# Side-chain replacements in a minibinder against a LuxR-type helix-turn-helix protein

## The starting design

The starting design is a 93-residue helical minibinder that lays its fourth helix across an HTH luxR-type domain-containing protein from Actinomycetes. All structures and binding effects described here are computed, not measured.

Target sequence: MPRILRSHTGPRTEARPSVLTAQELQIAGLASRGLSNKQIGERLNLSHRTVSTHLYKIFPKLGIASRTELRAALDAGGPPSDGAGRDIS

Starting binder sequence: SPAEFLRVFKRAKRLIKKFARRIVEELGNEEAAELILEDEELPEEIAEVKEGEMSFERLMRMSRIQYEDLFESERQVERFLELYREFVEEVLQ

Structure prediction before any mutation:
């Protein structure tokens, strides 16, 4: 008789819940690398104001008050993510 | 009220040009001035503050997030935010 591994408490546990959505991570990552709100918007097809609205929601989720804190806050979740250029293949 | 919203909205549209000019004259930042003039939502948001649908504090915090990346020093950011506050307060008078 298999122990109840998933049926009763069968939560679909993600590896780790993300504080930020995928789009929020994308915006925060670009901002942490020094891109302006306008530059981020150009890359993502968003207005600079829309980028700002996302950052307004992102900052409290990360417990920070300014964009200069973004890199440290994102690095606290793991190694620096510079790896877009050397995608794992 | 709709009439008060429109009055504040139109006042913001008039005064935003003066604010944009001050940004250029005091801070030398034409990009920030252009983004201010192009912000179609800002006059509406100030009118929403007057109507109690937007908080003044949220508007000020958003302004920092919207524009701080355009300036090279915290001193310039602080001066910009002072000008921004003065503009909003003048519209709301």
């Amino acid at each position: 008789m298999p122990r109840i591994l998933r049926s009763h408490t069968g939560p679909r546990t993600e590896a780790r819940p993300s504080v930020l959505t995928a789009q929020e991570l994308q915006i925060a990552g670009l901002a942490s690398r020094g891109l302006s709100n306008k530059q981020i918007g150009e890359r993502l097809n968003l207005s600079h104001r829309t980028v700002s609205t996302h950052l307004y929601k992102i900052f409290p989720k990360l417990g920070i008050a300014s964009r200069t804190e973004l890199r440290a806050a994102l690095d606290a979740g793991g190694p620096p993510s510079d790896g877009a250029g050397r995608d794992i293949s | 009220s709709p009439a008060e919203f429109l009055r504040v909205f139109k006042r913001a549209k008039r005064l935003i040009k003066k604010f944009a000019r001050r940004i250029v004259e005091e801070l030398g930042n034409e990009e920030a001035a252009e983004l201010i003039l192009e912000d179609e939502e800002l006059p509406e948001e100030i009118a929403e503050v007057k109507e109690g649908e937007m908080s003044f504090e949220r508007l000020m915090r958003m302004s920092r997030i919207q524009y701080e990346d355009l300036f090279e020093s915290e001193r310039q950011v602080e001066r910009f935010l002072e000008l921004y506050r003065e503009f909003v307060e003048e519209v709301l008078q």

Along binder helix 4, Arg58, Arg61, Met62 and Ile65 gather around target Tyr56, while Gln66 rests on target Ser52. Binder Glu68 and Asp69 meet target Arg67. Outside this helix, binder Leu35 touches target His48, and binder Asp39, Glu41 and Glu45 form salt bridges with target Arg49.

Each step is made from, and compared with, the best design so far, called the reference.

## Step 1: E41W+Q66S

E41W+Q66S is predicted to weaken binding and is dropped. Tryptophan removes a charge that pairs with target Arg49, and serine shortens the side chain lying on target Ser52. Either could matter, but the variant cannot be placed reliably, so its contacts are unknown.

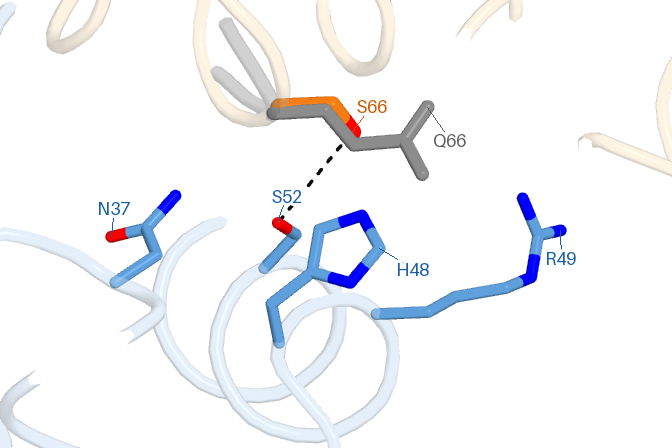
Q66S near target Asn37, His48, Arg49 and Ser52, with the old side chain gray, the new one orange and target residues blue. Only one of the repeated predictions is pictured each time, with dashes for its possible hydrogen bonds; the discussion ignores those that don't recur across predictions.

## Step 2: E31K+L35M

With E31K+L35M the modelled interface deteriorates, and the starting design remains the reference. Binder Glu31 grazes target Lys38, whereas lysine makes no lasting contact, possibly because like charges repel. Binder Met35 lies against target His48 as leucine does, so the contacts explain little of the decline.

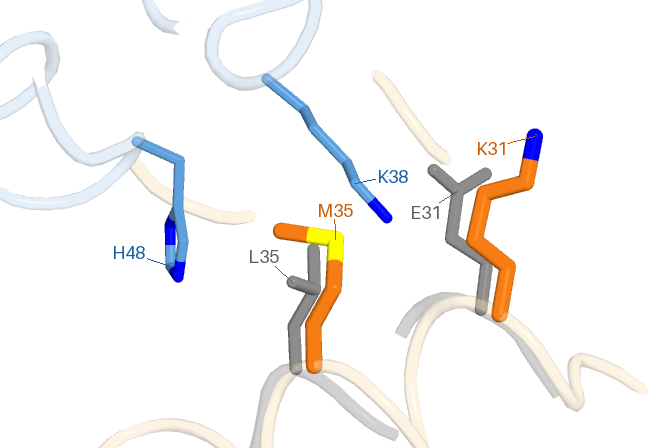
E31K+L35M with target Lys38 and His48.

## Step 3: Q66M

Q66M is predicted to strengthen binding and is carried forward. Glutamine rests on target Ser52, while methionine extends across target His48 and Arg49 as well. The residue's backbone hydrogen bond moves from target Asn37 to His48. A long, flexible, nonpolar side chain probably suits this patch because it can cover the histidine ring and the arginine's carbon stem without burying a polar amide.

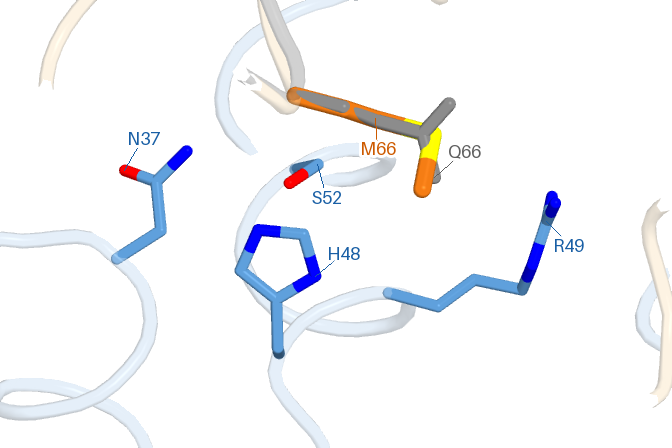
Q66M with target Asn37, His48, Arg49 and Ser52, the old binder superimposed on the new pose.

## Step 4: R61F+M66N

The modelled interface deteriorates sharply under R61F+M66N, which is discarded. No dependable pose emerges. Asparagine is short and polar, and probably cannot reproduce methionine's coverage of target His48, Arg49 and Ser52. This step cannot separate that effect from the loss of binder Arg61 beside target Tyr56.

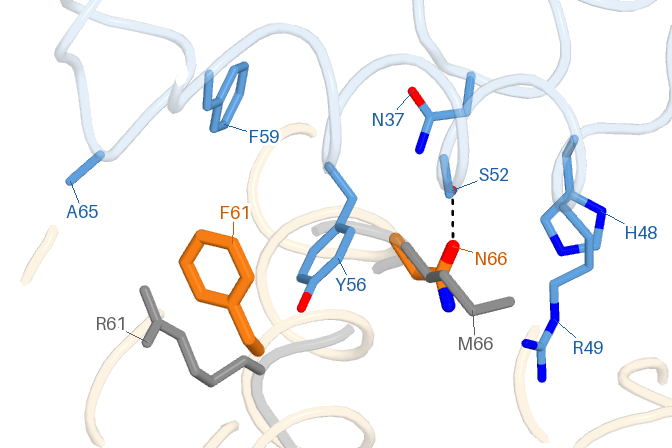
R61F+M66N with target residues including His48, Arg49, Ser52 and Tyr56.

## Step 5: E41D+E45Y

E41D+E45Y is predicted to weaken binding greatly, so the reference stands. Both original glutamates pair with target Arg49. Aspartate keeps the charge with less reach, and tyrosine substitutes a neutral ring. Disrupted salt bridges are a plausible cause, although the pose is too uncertain to show this.

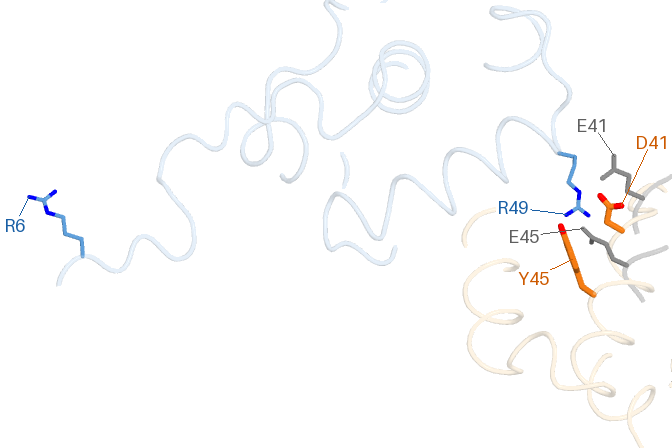
E41D+E45Y with target Arg6 and Arg49.

## Step 6: R58D+M62F

The modelled interface improves with R58D+M62F, and both replacements join Q66M in the reference. Binder Asp58 hydrogen-bonds to target Tyr56, which arginine only leans against. Binder Phe62 keeps methionine's contacts with target Ser52, Thr53 and Tyr56 and adds Arg49, suggesting that a broad ring covers this helix face better. The backbone of binder Met66 also gains a hydrogen bond to target Asn37. Neither replacement can be credited alone.

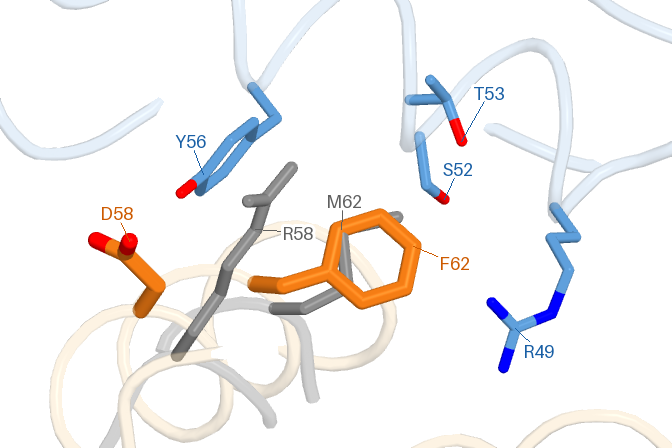
R58D+M62F with target Arg49, Ser52, Thr53 and Tyr56.

## Step 7: I65L+M66T

I65L+M66T is predicted to weaken binding substantially and is not retained. Binder Leu65 keeps target Tyr56 and Phe59 but loses Ser52 and Leu55. Binder Thr66 hydrogen-bonds to target Ser52 but no longer covers His48 or Arg49. The pose shifts, and binder Glu68 leaves target Arg67. New contacts, including a salt bridge from binder Glu31 to target Lys38, apparently fail to compensate.

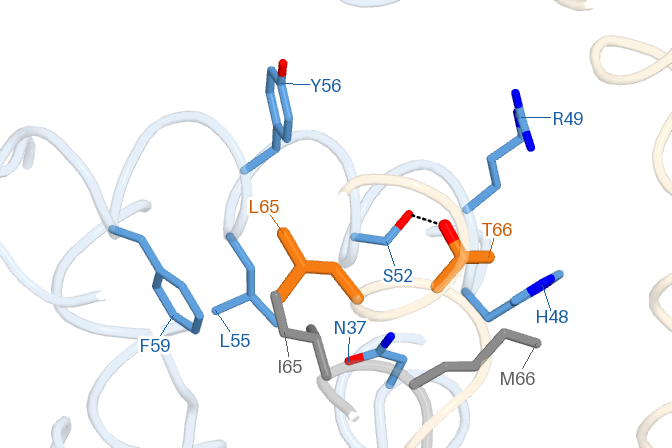
I65L+M66T with target residues including His48, Arg49, Ser52, Leu55 and Tyr56.

## Step 8: R61Q+D69Q

Under R61Q+D69Q the modelled interface deteriorates markedly, leaving the reference in place. Binder Gln61 still touches target Tyr56, and binder Gln69 still touches target Ser36 and Arg67. However, the original hydrogen bonds to the target backbone, at Tyr56 and Asn37 respectively, disappear and the binder moves. These directional bonds may help hold helix 4 in register.

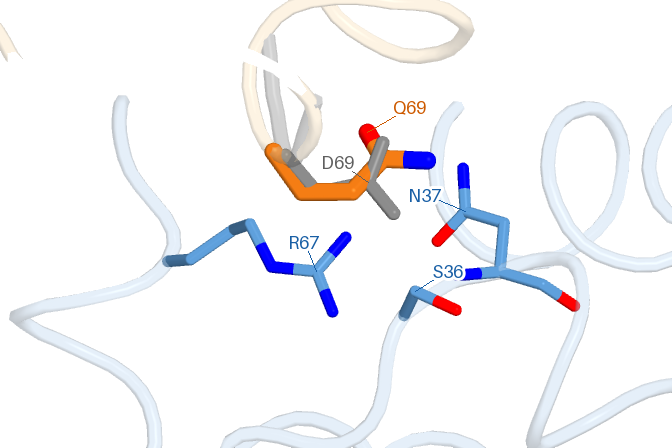
D69Q with target Ser36, Asn37 and Arg67, the old binder overlaid on the new pose.

## Step 9: E41W+D58V

E41W+D58V is predicted to weaken binding considerably and is set aside. Binder Trp41 lies against target Arg49 but cannot form glutamate's salt bridge. Binder Val58 touches target Pro2 in place of the hydrogen bond to Tyr56, and binder Met66 loses its backbone bond to target Asn37. Nonpolar contact seems a poor exchange for these polar interactions.

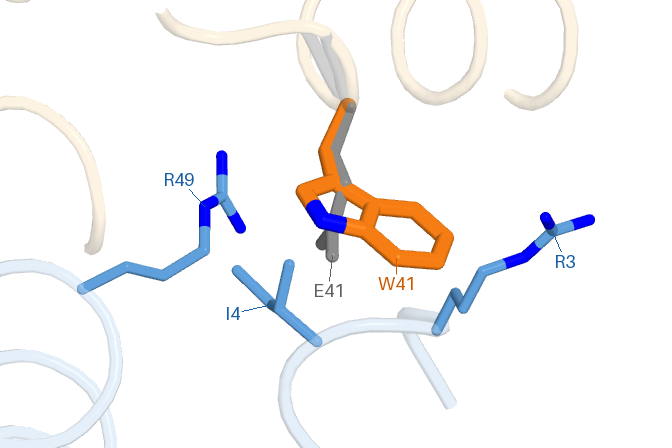
E41W with target Arg3, Ile4 and Arg49, the old binder superimposed on the new pose.

## Step 10: E45Q+F62V

The modelled interface deteriorates severely with E45Q+F62V, and neither replacement is kept. Glutamine neutralizes a partner of target Arg49, while valine is probably too small to span the target from Arg49 to Tyr56 as phenylalanine does. Both explanations rest on the old contacts, because the variant has no trustworthy placement.

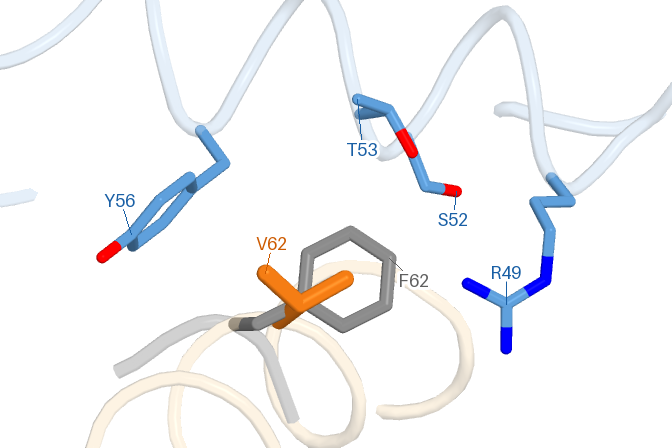
F62V with target Arg49, Ser52, Thr53 and Tyr56.

## Step 11: E45D+I65V

E45D+I65V is predicted to strengthen binding, and the variant becomes the reference. Binder Asp45 retains the salt bridge to target Arg49 and also engages Arg3. Binder Glu41 and Glu44 now pair with target Arg3 too, and binder Glu48 reaches target Pro2. Binder Val65 gives up target Ser52 but keeps Leu55, Tyr56 and Phe59. The wider charge network is a plausible source of the gain, though the replacements are not tested separately.

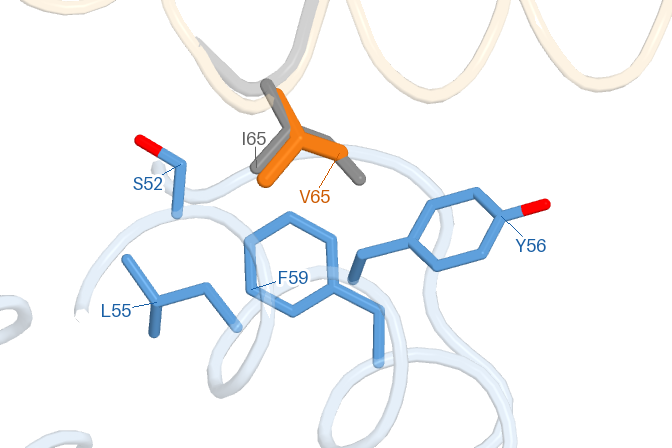
I65V with target Ser52, Leu55, Tyr56 and Phe59.

## Step 12: F56L+R61F

F56L+R61F leaves predicted binding essentially unchanged and is not adopted. Binder position 56 makes no persistent target contact with either side chain. Binder Phe61 stays on target Tyr56 and adds Phe59, Pro60 and Ala65, but forfeits arginine's hydrogen bond to the Tyr56 backbone. The gain and loss may cancel.

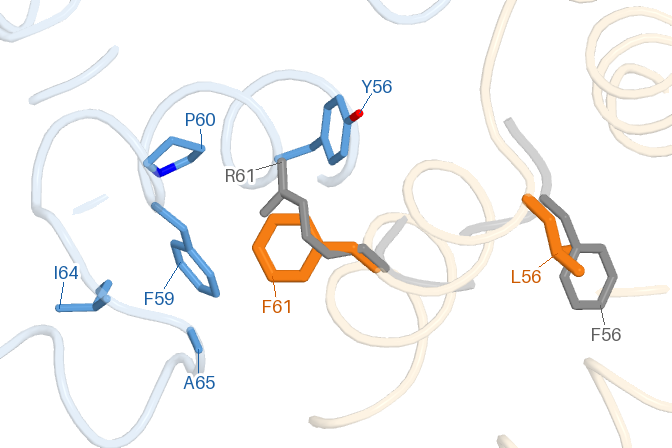
F56L+R61F with target Tyr56, Phe59, Pro60, Ile64 and Ala65.

## Step 13: D45L+D58F

With D45L+D58F the modelled interface deteriorates greatly, so the pair is dropped. Binder Leu45 only brushes target Arg3, where aspartate bridges Arg3 and Arg49. Binder Glu48 also loses target Pro2, and binder Phe62 loses target Arg49. Binder Phe58 sits against target Tyr56, which the aspartate it replaces scarcely reaches in this reference, but that apparently cannot offset the lost salt bridges.

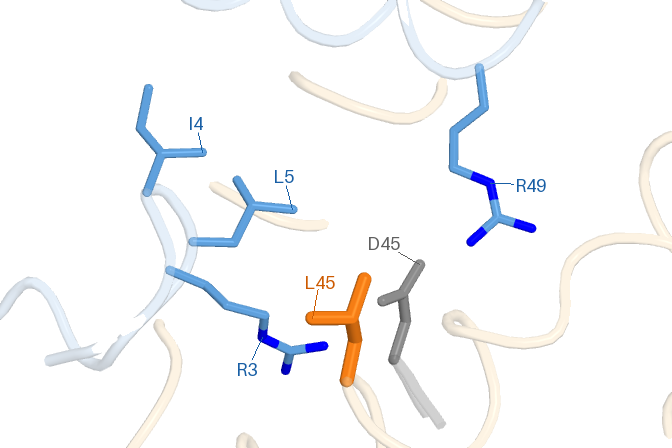
D45L with target Arg3, Ile4, Leu5 and Arg49.

## Step 14: R61F

R61F alone has no clear effect on predicted binding, and the reference keeps Arg61. The ring again spreads over target Tyr56, Phe59, Pro60 and Ala65 at the cost of the hydrogen bond to the target backbone. Seen in isolation, the exchange appears even, so wider contact need not mean a better interface.

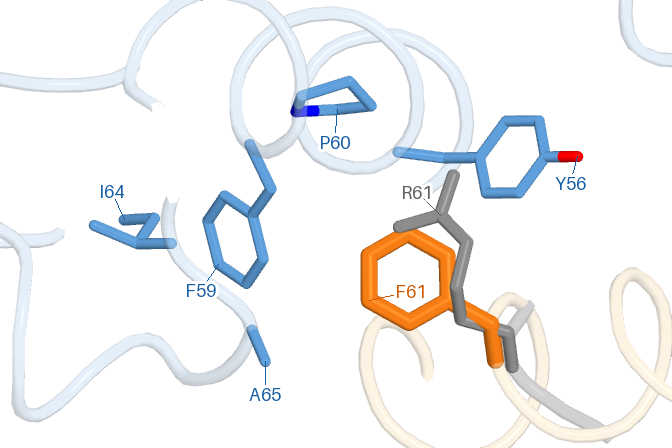
R61F with target Tyr56, Phe59, Pro60, Ile64 and Ala65.

## Step 15: M54L+R61F

The modelled interface holds level with M54L+R61F, which is not carried forward. In a binder loop, Met54 touches target Pro2 and Ile4, whereas leucine reaches only Pro2. Binder Phe61 behaves as it does alone, suggesting that the loop's contact with target Ile4 contributes little.

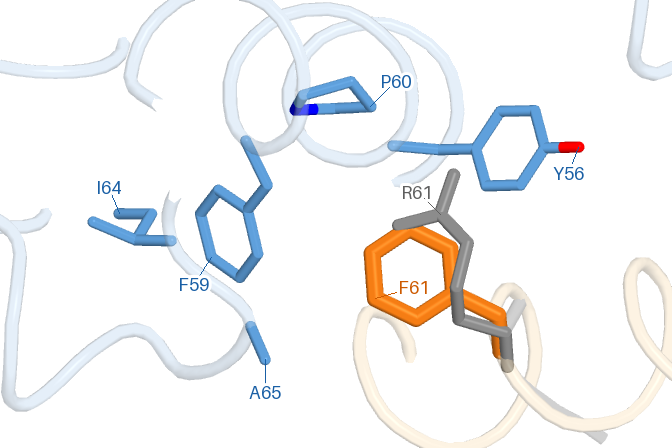
R61F in this paired variant, with target Tyr56, Phe59, Pro60, Ile64 and Ala65.

## Step 16: M66D

M66D is predicted to weaken binding sharply and is discarded. Aspartate hydrogen-bonds to target Ser52, but loses methionine's packing against target His48 and Arg49 and its backbone bonds to target Asn37 and His48. This single replacement supports what the serine, asparagine and threonine variants suggest: a short polar side chain cannot stand in for methionine here.

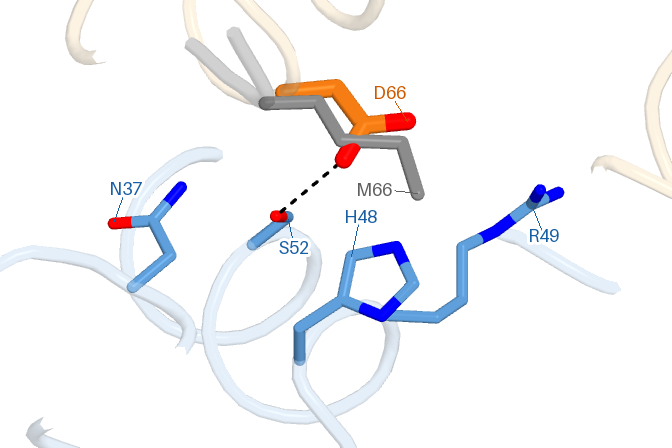
M66D with target Asn37, His48, Arg49 and Ser52.

## Step 17: I16A+K50G

Predicted binding stays about the same after I16A+K50G, and the reference is retained. Binder positions 16, in helix 1, and 50, in helix 3, have no sustained contact with the target before or after replacement, which probably explains their tolerance.

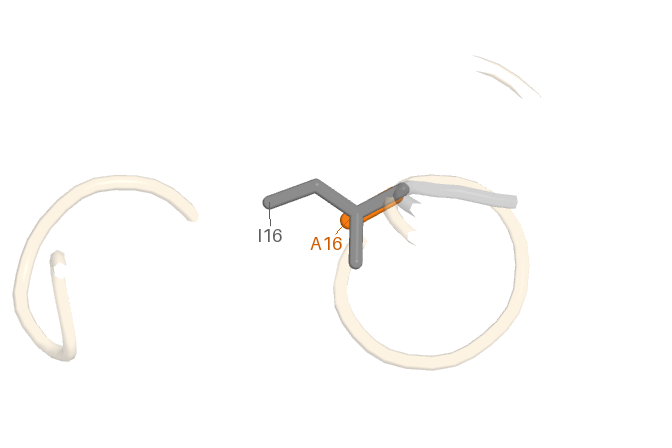
I16A, with no target residue near enough to be drawn.

## Step 18: L42F+E48W

The modelled interface neither improves nor deteriorates appreciably with L42F+E48W, so the reference stands. Binder position 42 only skims target Arg49 in either form. Binder Trp48 lies on target Met1 and Pro2, while the salt bridges from binder Glu48 and Glu44 to target Arg3 vanish. Those bridges may be dispensable, or balanced by new packing, including binder Asp39 against target Arg49.

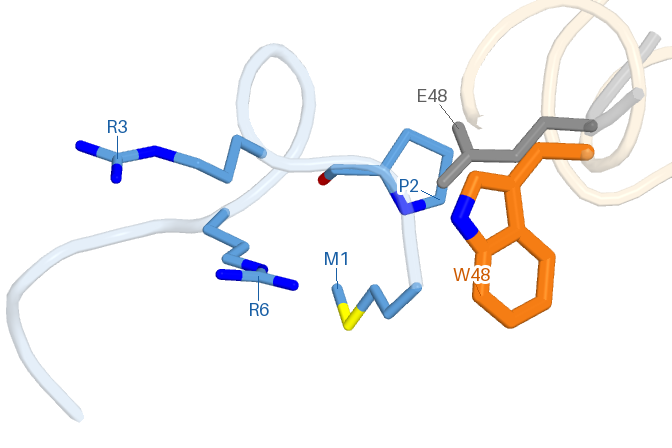
E48W with target Met1, Pro2, Arg3 and Arg6.

## Step 19: E41N+D45W

E41N+D45W is predicted to weaken binding severely and is not kept. Binder Asn41 hydrogen-bonds to target Arg49 and binder Trp45 rests against it, but neither can form the original salt bridges to target Arg3 and Arg49. Binder Asp39 and Glu44 lose their bridges as well, suggesting that the acidic patch works as a connected unit.

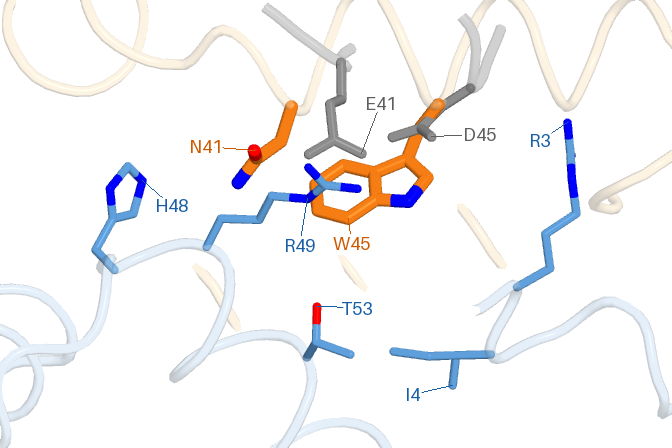
E41N+D45W with target Arg3, Ile4, His48, Arg49 and Thr53.

## The final design

The best design overall is the reference from step 11, carrying E45D+R58D+M62F+I65V+Q66M. It is predicted to bind far more strongly than the starting design, and its interface is modelled with confidence.

Final binder sequence: SPAEFLRVFKRAKRLIKKFARRIVEELGNEEAAELILEDEELPEDIAEVKEGEMSFEDLMRFSRVMYEDLFESERQVERFLELYREFVEEVLQ

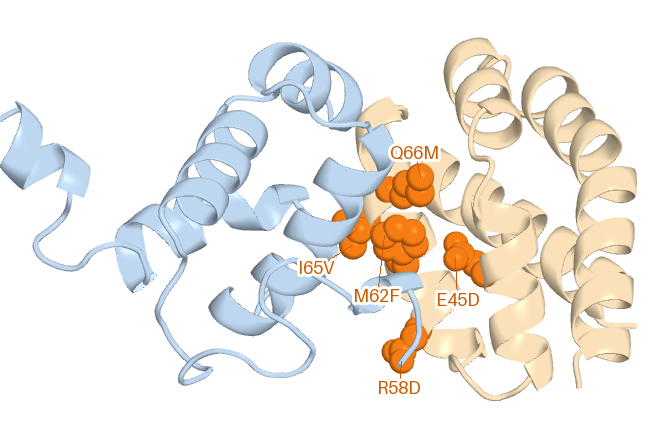
The final complex, with the target pale blue, the binder pale orange and side chains that differ from the start as orange spheres.

## What the target wants from a binder

The predictions favor a nonpolar face on binder helix 4, covering the target from His48 to Phe59. Methionine at binder position 66 has the most direct support. Phenylalanine at 62 and the beta-branched valine at 65 complete this face, although each enters alongside another replacement, as does aspartate at 58. On the flanks, binder Asp69 and Arg61 hydrogen-bond to the target backbone, and phenylalanine serves about equally well at 61.

The predictions also favor acidic side chains facing target Arg3 and Arg49, with binder Glu41 and Asp45 the best combination tried. Every variant that removes either charge fares worse, though always with a second replacement present. Binder positions 42, 48 and 54 appear more forgiving.

The changes to avoid in the binder, on this evidence, are neutral residues at 41 or 45 and short polar residues at 66. Less certainly, the predictions also disfavor a small side chain at 62 and giving up the flanking hydrogen bonds without adding packing in return.